The target was a UPF0175 family protein from Leptospira, with the sequence: MSLLQIEIPDHLLLAINETEDSLKNDLKFEFAKHLFTKGKFTLTQAAEFSSLDLKTFMQKISRDGIPVIDYDSDDLDSELSLLK

The starting antibody Fv, its heavy (HC) and light (LC) chains each numbered sequentially, was: VH: QVQLVESGGGVVRPGRSLRLSCAASGFTFSSYNMNWVRQAPGKGLEWVAYISSGSSEIYYRDSVKGRFTISRDDSKNTLYLQMNSLRTEDTAVYYCARDHEIWVSSFGPTATNSVWGLGTTVTVSS VL: DIVMTQSPLSLSVTPGEPASISCRSSQSVIPPNTLMLIDWYLQKPGHSPQLLIYLISRRASGVPDRFSGSGSGTEYTLKISRVEAEDVGVYYCMQDLFFPFTFGQGTKLEIK

A model of the two together, with the target as the first chain:
């Protein structure tokens, strides 16, 4: 497990107006989503990085209009089988 | 054995309060998102409230928002629904339901996709 | 709120014959081809609901392969290839993507 530290200017942190835990969760989710759309993360890797169960991750990206089923059914099944 | 058991239903007059409990056993309760779903006599299913693992996200149907509070106590493996300002239209069987998981083929026959309790009856009548 | 509309609301089937239940959502996910989370439940008489199908087409654990789901956009279908006596009950579709989660009105299946 690696720990990364991120500095945020105080005035920008105030503009964000979130609790520290909420901000951490948002950052992890948005970056996981980004890496998923770029093909750097599989669906399962993105869910893991976000600390979300697979269903919740799929719900959240679908609400954001990011296709999961744009892959054909074989690609989705291959994605899910990597959890072995 | 995976199980959910609701309790706390009863007969009350409008404007009163009830607290429903749902005791979970046979699975890691803290890892699952949970729902309350109700069914009025002779009617269909109606989703009421949702609480995520860790209680970070909570949602209600509009008709109960501000009157009902969903909560969980992971140390007791228990889901709660505090129902205040009850109305006659809240009369229903209330089910505790574990959010289903997406099953992956590599984890075969041990996957459990759906767990519902038997329900507890709430009757609100004058 | 997304309204889920089932058709038919009641169905009487001879054992061994197929059955089909449709479910229409009042809106689709935007943009098109984004995943909609559609589930199907069966509530047998005197029992709590049980999950049959999730993710439009995937059977829940222990569900016989005579049950299948399909659909996209705003139209979703549950099919039973050969109805058996144990299939009697009320079938509900549900969307569990957008809050509030919503069920269809239910389709009562009976044996002739």
């Amino acid at each position: 497990m690696s720990l990364l530290q991120i500095e945020i200017p105080d005035h920008l942190l105030l503009a964000i107006n979130e609790t520290e835990d909420s901000l951490k969760n948002d950052l992890k989710f948005e970056f996981a989503k980004h890496l998923f759309t770029k093909g750097k993360f599989t669906l399962t890797q993105a869910a893991e990085f976000s600390s979300l169960d697979l269903k919740t991750f799929m719900q959240k990206i679908s609400r954001d209009g990011i296709p999961v089923i744009d892959y054909d059914s074989d690609d989705l099944d291959s994605e899910l089988s990597l959890l072995k | 054995q995976v199980q959910l058991v609701e309790s706390g239903g009863g007969v009350v007059r409008p404007g009163r309060s009830l607290r429903l409990s749902c005791a979970a056993s046979g699975f890691t309760f803290s890892s699952y998102n949970m729902n309350w779903v109700r069914q009025a006599p002779g009617k269909g299913l109606e989703w009421v409230a949702y609480i995520s693992s860790g209680s970070s996200e909570i949602y209600y149907r509009d008709s109960v928002k501000g009157r009902f509070t969903i909560s969980r106590d992971d140390s007791k493996n228990t889901l709660y629904l505090q129902m205040n300002s009850l109305r006659t239209e809240d009369t229903a069987v209330y089910y505790c339901a574990r959010d289903h998981e997406i099953w992956v083929s590599s984890f075969g026959p041990t996957a459990t996709n759906s767990v519902w309790g038997l329900g507890t009856t709430v009757t609100v009548s004058s | 709120d997304i309204v889920m509309t089932q058709s038919p609301l009641s169905l009487s089937v001879t054992p061994g014959e197929p059955a089909s239940i449709s479910c229409r959502s009042s809106q689709s996910v935007i943009p098109p081809n984004t995943l909609m989370l559609i589930d199907w439940y069966l509530q047998k008489p005197g029992h709590s609901p049980q999950l049959l199908i999730y993710l439009i087409s995937r059977r829940a654990s222990g569900v016989p392969d005579r049950f299948s789901g399909s659909g996209s956009g705003t139209e979703y279908t549950l099919k039973i290839s050969r109805v058996e006596a144990e299939d009697v009950g009320v079938y509900y579709c549900m969307q569990d993507l957008f809050f509030p989660f919503t069920f269809g009105q239910g389709t009562k299946l009976e044996i002739k």

All structures and binding changes here were computed, not observed.

In trial 1, the binder was changed by HC S105T + LC L35M + LC F101N. What followed for predicted binding was enhancement. In CDR-L1, LC L35 had packed against target V68 and made a backbone hydrogen bond to target S62. Methionine lay against target M58, V68, Y71 and D72, pairing backbones with V68. HC T105 gained only glancing contacts, and LC N101 held none steadily. The pose also shifted, bringing HC E57 and HC Y59 onto target R63, so no single mutation earned the credit. This variant became the baseline.

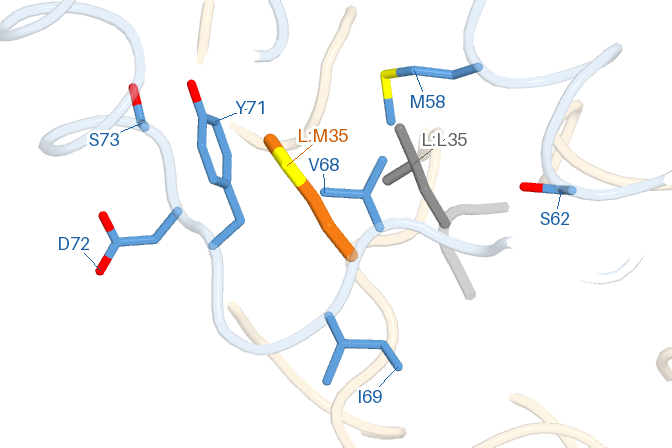
LC L35M, with the old side chain gray, the new one orange and target residues, including M58, V68 and Y71, blue. Throughout, dashed lines are the polar contacts of just the one model drawn; the text counts only contacts that most of the models share.

Trial 2 scored HC H100W + HC I102M + LC L55I. The predicted verdict was a loss. The two CDR-H3 positions still leaned on target K55 and L54, but their backbone hydrogen bonds to target K55 and D53 disappeared, suggesting that the new side chains seated the loop less well. LC position 55 stayed peripheral.

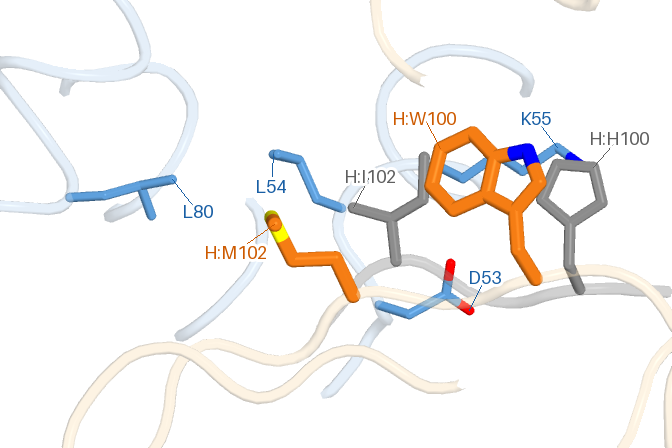
HC I102M and HC H100W beside target D53, L54 and K55.

When trial 3 applied HC W103P + LC L37G + LC F98I, predicted binding fell sharply. The original side chains had covered target L52 and D53, K55 and M58, and S62, respectively. No reliable complex emerged, so lost packing was only a plausible explanation.

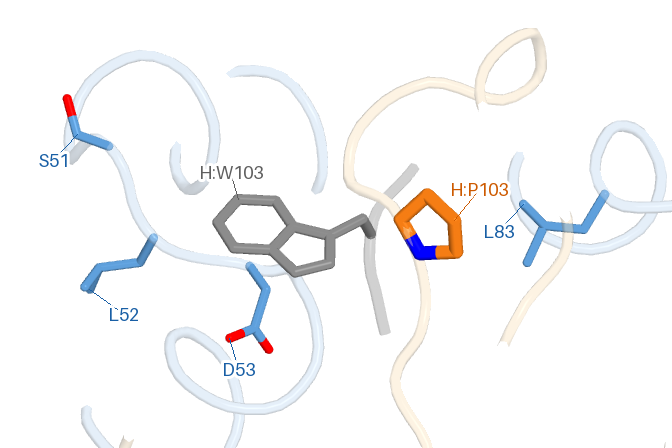
HC W103P near target S51, L52 and D53.

Trial 4 changed the binder by HC E101R + LC F99Y, and the computed result was impairment. Arginine replaced a like-charge pairing with target D53 by a salt bridge, ordinarily a good exchange. However, hydrogen bonds from HC N33 to target T56 and from HC I102 to target D53 vanished, and LC Y99 merely grazed target Q59, where phenylalanine had packed. Those losses may have outweighed the new attraction.

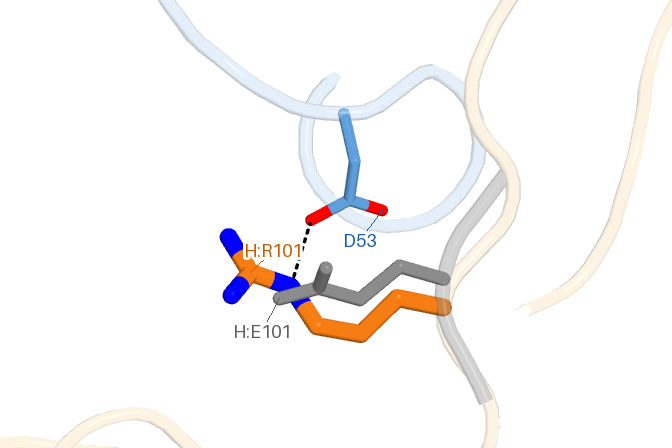
HC E101R beside target D53.

Trial 5 scored HC P109V + LC N101F. The predicted verdict was a gain. Valine in CDR-H3 rested on target L80 as proline had, and the restored phenylalanine only brushed target Q59. Elsewhere, HC V104 reached target L83, and LC F99 moved from target Q59 to R63. These contacts did not clearly explain the gain. Both mutations entered the baseline.

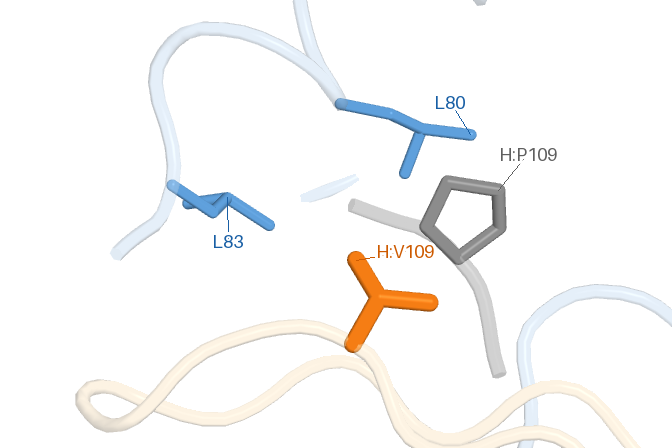
HC P109V near target L80 and L83.

With HC I102L + HC V104T applied in trial 6, modelled binding dropped steeply. Leucine kept its hold on target L54 but lost the backbone hydrogen bond to target D53. Threonine retained target T44 but not L83, perhaps because a hydroxyl suited that hydrophobic patch poorly. LC N33 also lost its hydrogen bond to target D70.

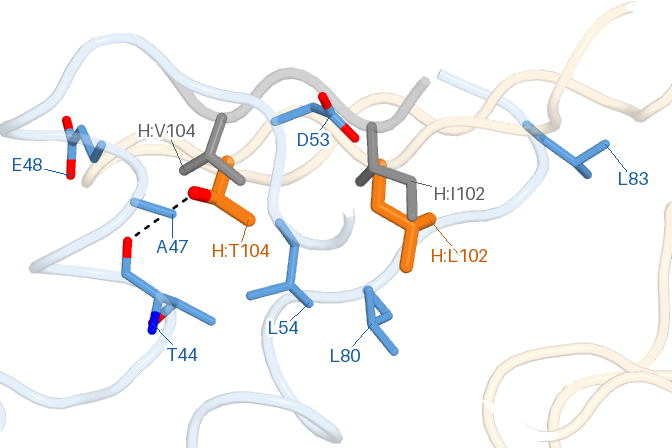
HC V104T and HC I102L among target T44, D53, L54 and L83.

In trial 7, the binder received HC T105A + LC D96S + LC F101N. Severe impairment was predicted, with no dependable pose. In CDR-L3, LC D96 had formed a salt bridge with target K55, which serine could not reproduce. The other two positions had made only slight contact, leaving the missing charge the likeliest cause.

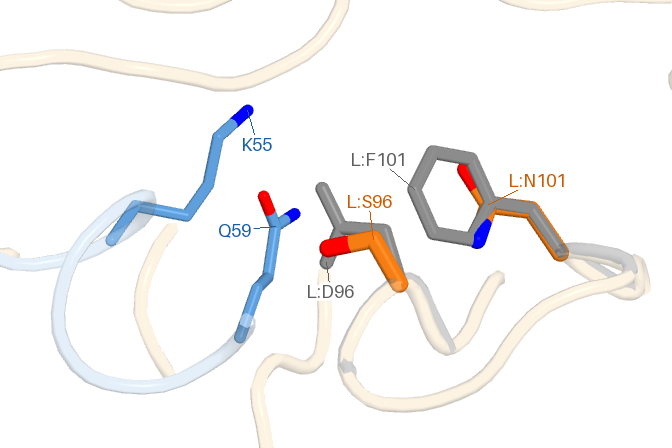
LC D96S and LC F101N, overlaid on the baseline pose, near target K55 and Q59.

Trial 8 scored HC W103S + LC L37V + LC L97Q. The computed verdict was a large loss. Serine gave up the tryptophan's packing across target S51, L52 and D53. Glutamine traded leucine's packing against target M58 and S62 for a hydrogen bond to S62, while LC V37 kept the same neighbours. Reduced nonpolar burial probably contributed.

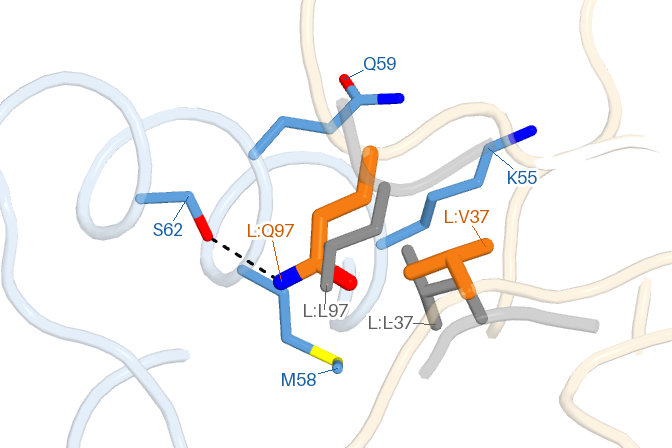
LC L37V and LC L97Q beside target K55, M58 and S62.

When HC E57Y + LC P31F + LC M35I was applied in trial 9, expected binding went far down. Tyrosine in CDR-H2 still touched target K60 and R63, but without glutamate's salt bridges. Isoleucine lost target M58, Y71 and D72, along with the backbone pairing to V68. LC F31 sat on target P67 as proline had.

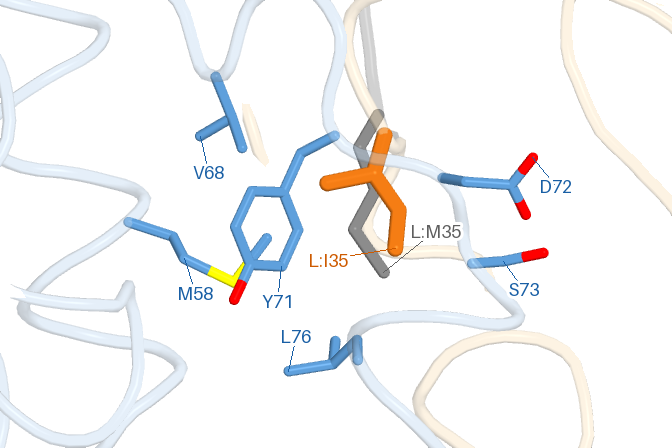
LC M35I among target M58, V68, Y71 and L76.

Trial 10 changed the binder by HC S106K + LC L37W. Predicted binding was heavily impaired. HC K106 lost the backbone hydrogen bond to target E48. Tryptophan added contacts with target Q59 and S62, but the pose shifted and target R63 parted from HC E57 and HC Y59. The bulky ring may have gained local contact at the expense of overall fit.

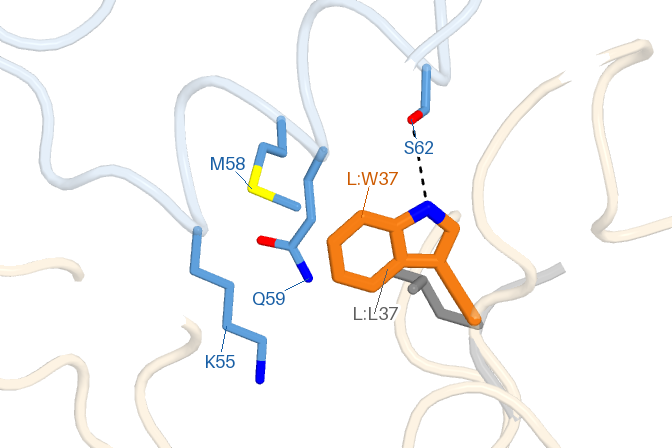
LC L37W near target K55, M58, Q59 and S62, with the old binder overlaid on the new pose.

Trial 11 scored HC Y59L + HC T105S + LC D96I. The predicted verdict was a large loss, and the binder could not be placed with confidence. Serine at HC position 105 had been accommodated in the starting design. Suspicion therefore fell on removing the tyrosine that hydrogen-bonded to target R63 and, again, an acidic partner of target K55.

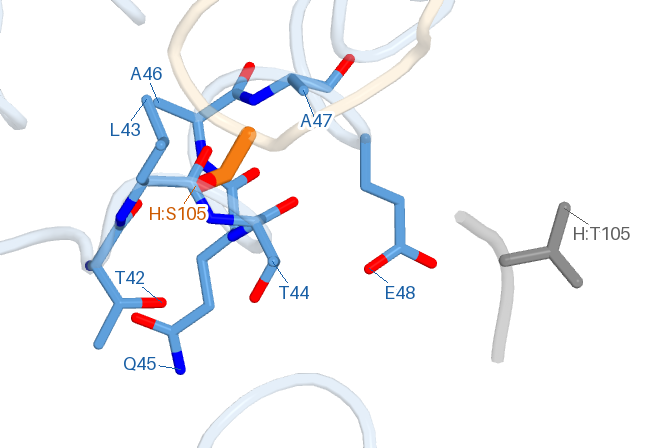
HC T105S, overlaid on the baseline pose, near target T44, A47 and E48.

With HC T105L + LC T34S applied in trial 12, computed binding fell greatly, and no trustworthy pose remained. HC T105 had only skimmed target E48 and L83, and LC T34 the target loop from P67 to I69. Such light contacts did not explain the result.

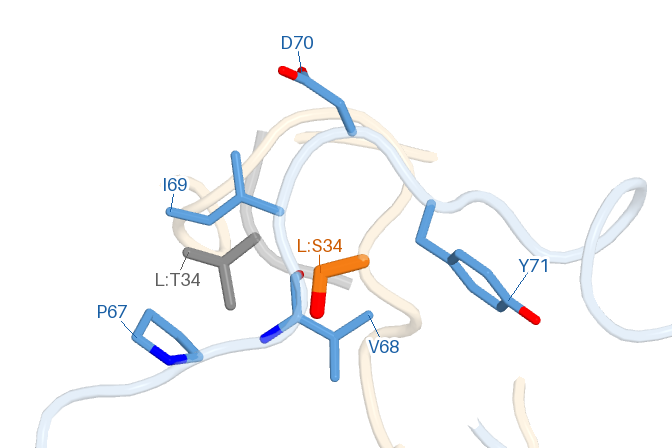
LC T34S, overlaid on the baseline pose, beside target P67, V68 and I69.

In trial 13, the binder was changed by HC Y59E + HC I102W + LC T34Y. Strong impairment followed in the prediction. Both new aromatics extended their packing, tryptophan to target K55 and M58, and tyrosine to target G65 and P67. But HC E59 let go of target R63, HC E57 lost its salt bridge to target K60, and HC H100 lost its backbone hydrogen bond to target K55. Extra packing apparently could not compensate.

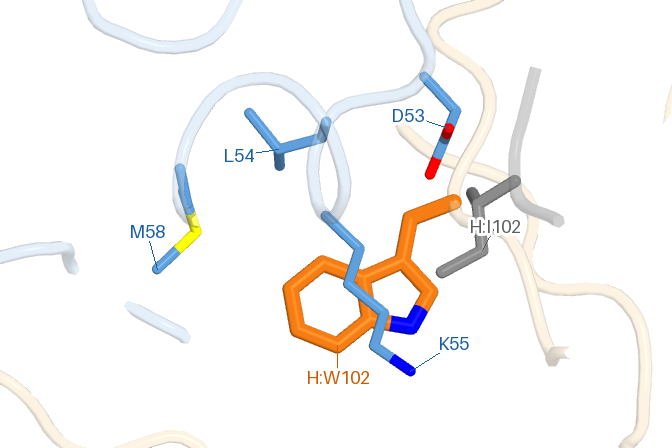
HC I102W beside target D53, L54, K55 and M58.

Trial 14 scored HC D99W + HC G108V + LC F99D. The modelled verdict was a large loss, with the geometry left uncertain. HC D99 had been the other acidic partner of target K55, LC F99 had rested against target R63, and HC G108 had made no steady contact. Exchanging a salt bridge for a bulky neutral ring was one likely cost.

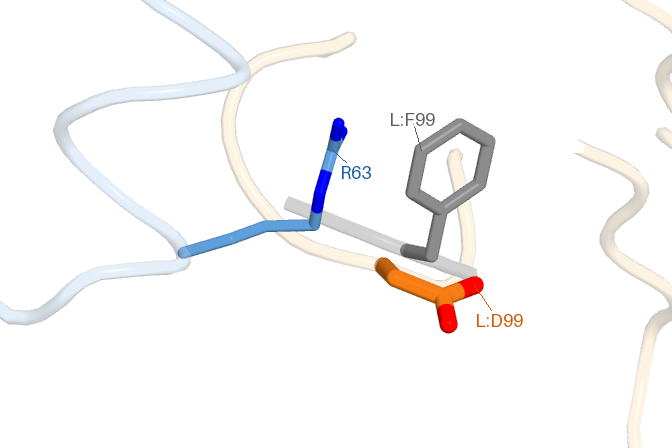
LC F99D, overlaid on the baseline pose, near target R63.

When trial 15 applied HC N33Y + HC H100E + HC S106R, predicted binding plunged. The original residues had hydrogen-bonded to target T56, K55 and E48, respectively. Although the new charges looked complementary to target K55 and E48, no credible pose resulted, and the cause remained unresolved.

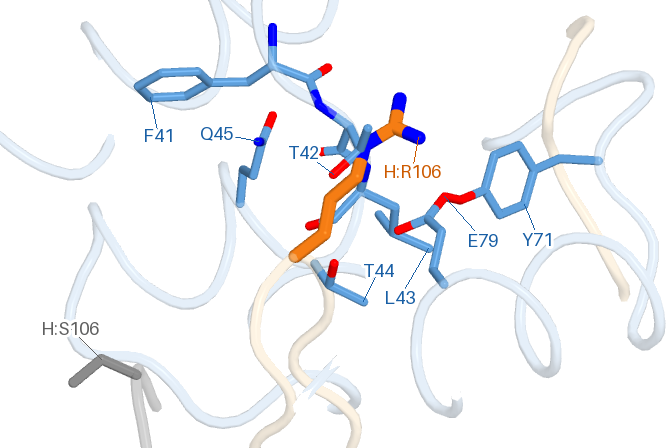
HC S106R, overlaid on the baseline pose, near target L43, T44, Y71 and E79.

Trial 16 changed the binder by HC G108A + LC M35I, and impairment was predicted. Alanine added only faint contact with target L83 and K84. Isoleucine kept the backbone pairing with target V68 this time, but lost target M58, D72 and L76. Its loss of target M58 both here and in trial 9 suggested that a β-branched side chain fitted this site poorly.

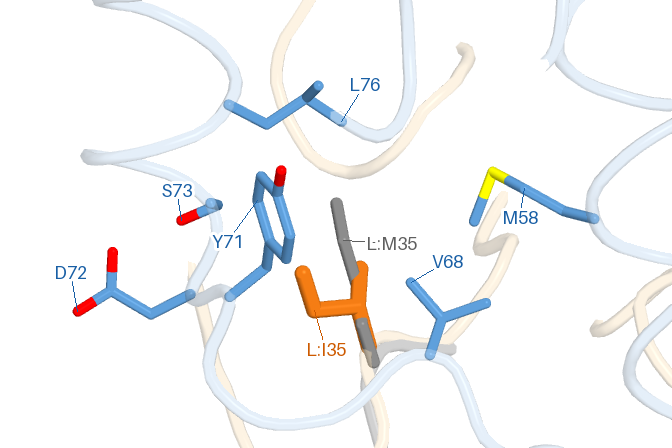
LC M35I beside target M58, V68, D72 and L76.

Trial 17 scored HC E57D + HC V104L + LC M35L. The predicted verdict was a gain. The shorter aspartate preserved the salt bridges to target K60 and R63. HC L104 kept target T44 and exchanged L83 for L54 and L80, plausibly filling that hydrophobic patch better. LC L35, unlike isoleucine, held target M58 as well as V68 and Y71. LC R58 also gained a hydrogen bond to the backbone of target S73. All three mutations were kept, their separate contributions unknown.

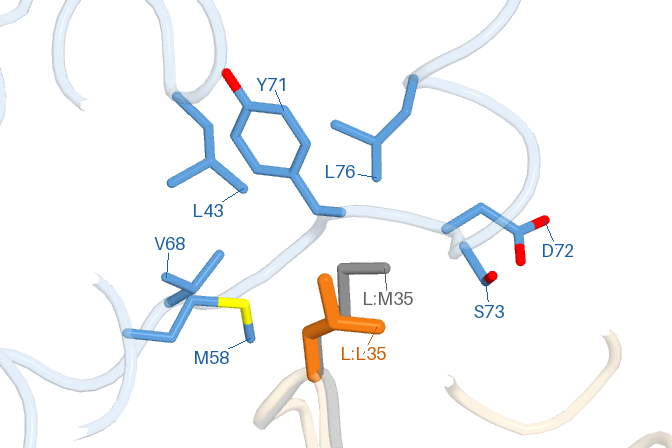
LC M35L among target M58, V68, Y71 and S73.

This design was the best overall and was predicted to bind far better than the start. It differed by HC E57D + HC V104L + HC S105T + HC P109V, the LC having returned to its starting sequence: VH: QVQLVESGGGVVRPGRSLRLSCAASGFTFSSYNMNWVRQAPGKGLEWVAYISSGSSDIYYRDSVKGRFTISRDDSKNTLYLQMNSLRTEDTAVYYCARDHEIWLTSFGVTATNSVWGLGTTVTVSS VL: DIVMTQSPLSLSVTPGEPASISCRSSQSVIPPNTLMLIDWYLQKPGHSPQLLIYLISRRASGVPDRFSGSGSGTEYTLKISRVEAEDVGVYYCMQDLFFPFTFGQGTKLEIK

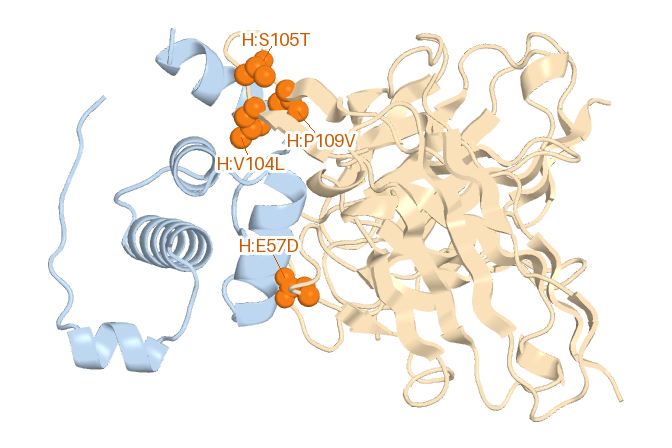
The final complex, with the target pale blue, the binder pale orange and side chains differing from the start as orange spheres.

Because mutations were always combined, the preferences at individual positions remained inferences. The predictions favored acidic partners for the target's basic helix: HC D99 and LC D96 for target K55, and an acid at HC position 57 for target K60 and R63, supported by HC Y59. They favored HC H100 and HC I102 for backbone hydrogen bonding along target D53 to K55, with HC N33 bonding to target T56.

Around these polar anchors, they favored well-fitted hydrophobic side chains: HC W103 over target L52 and D53, HC L104 against target T44, L54 and L80, and LC L37 and LC L97 on target M58. Leucine or methionine at LC position 35 could reach target M58 while pairing backbones with V68. The predictions argued against removing the anchoring acids, shrinking the packing residues or making them polar, putting isoleucine at LC position 35, and crowding tryptophan into LC position 37 or HC positions 99, 100 and 102.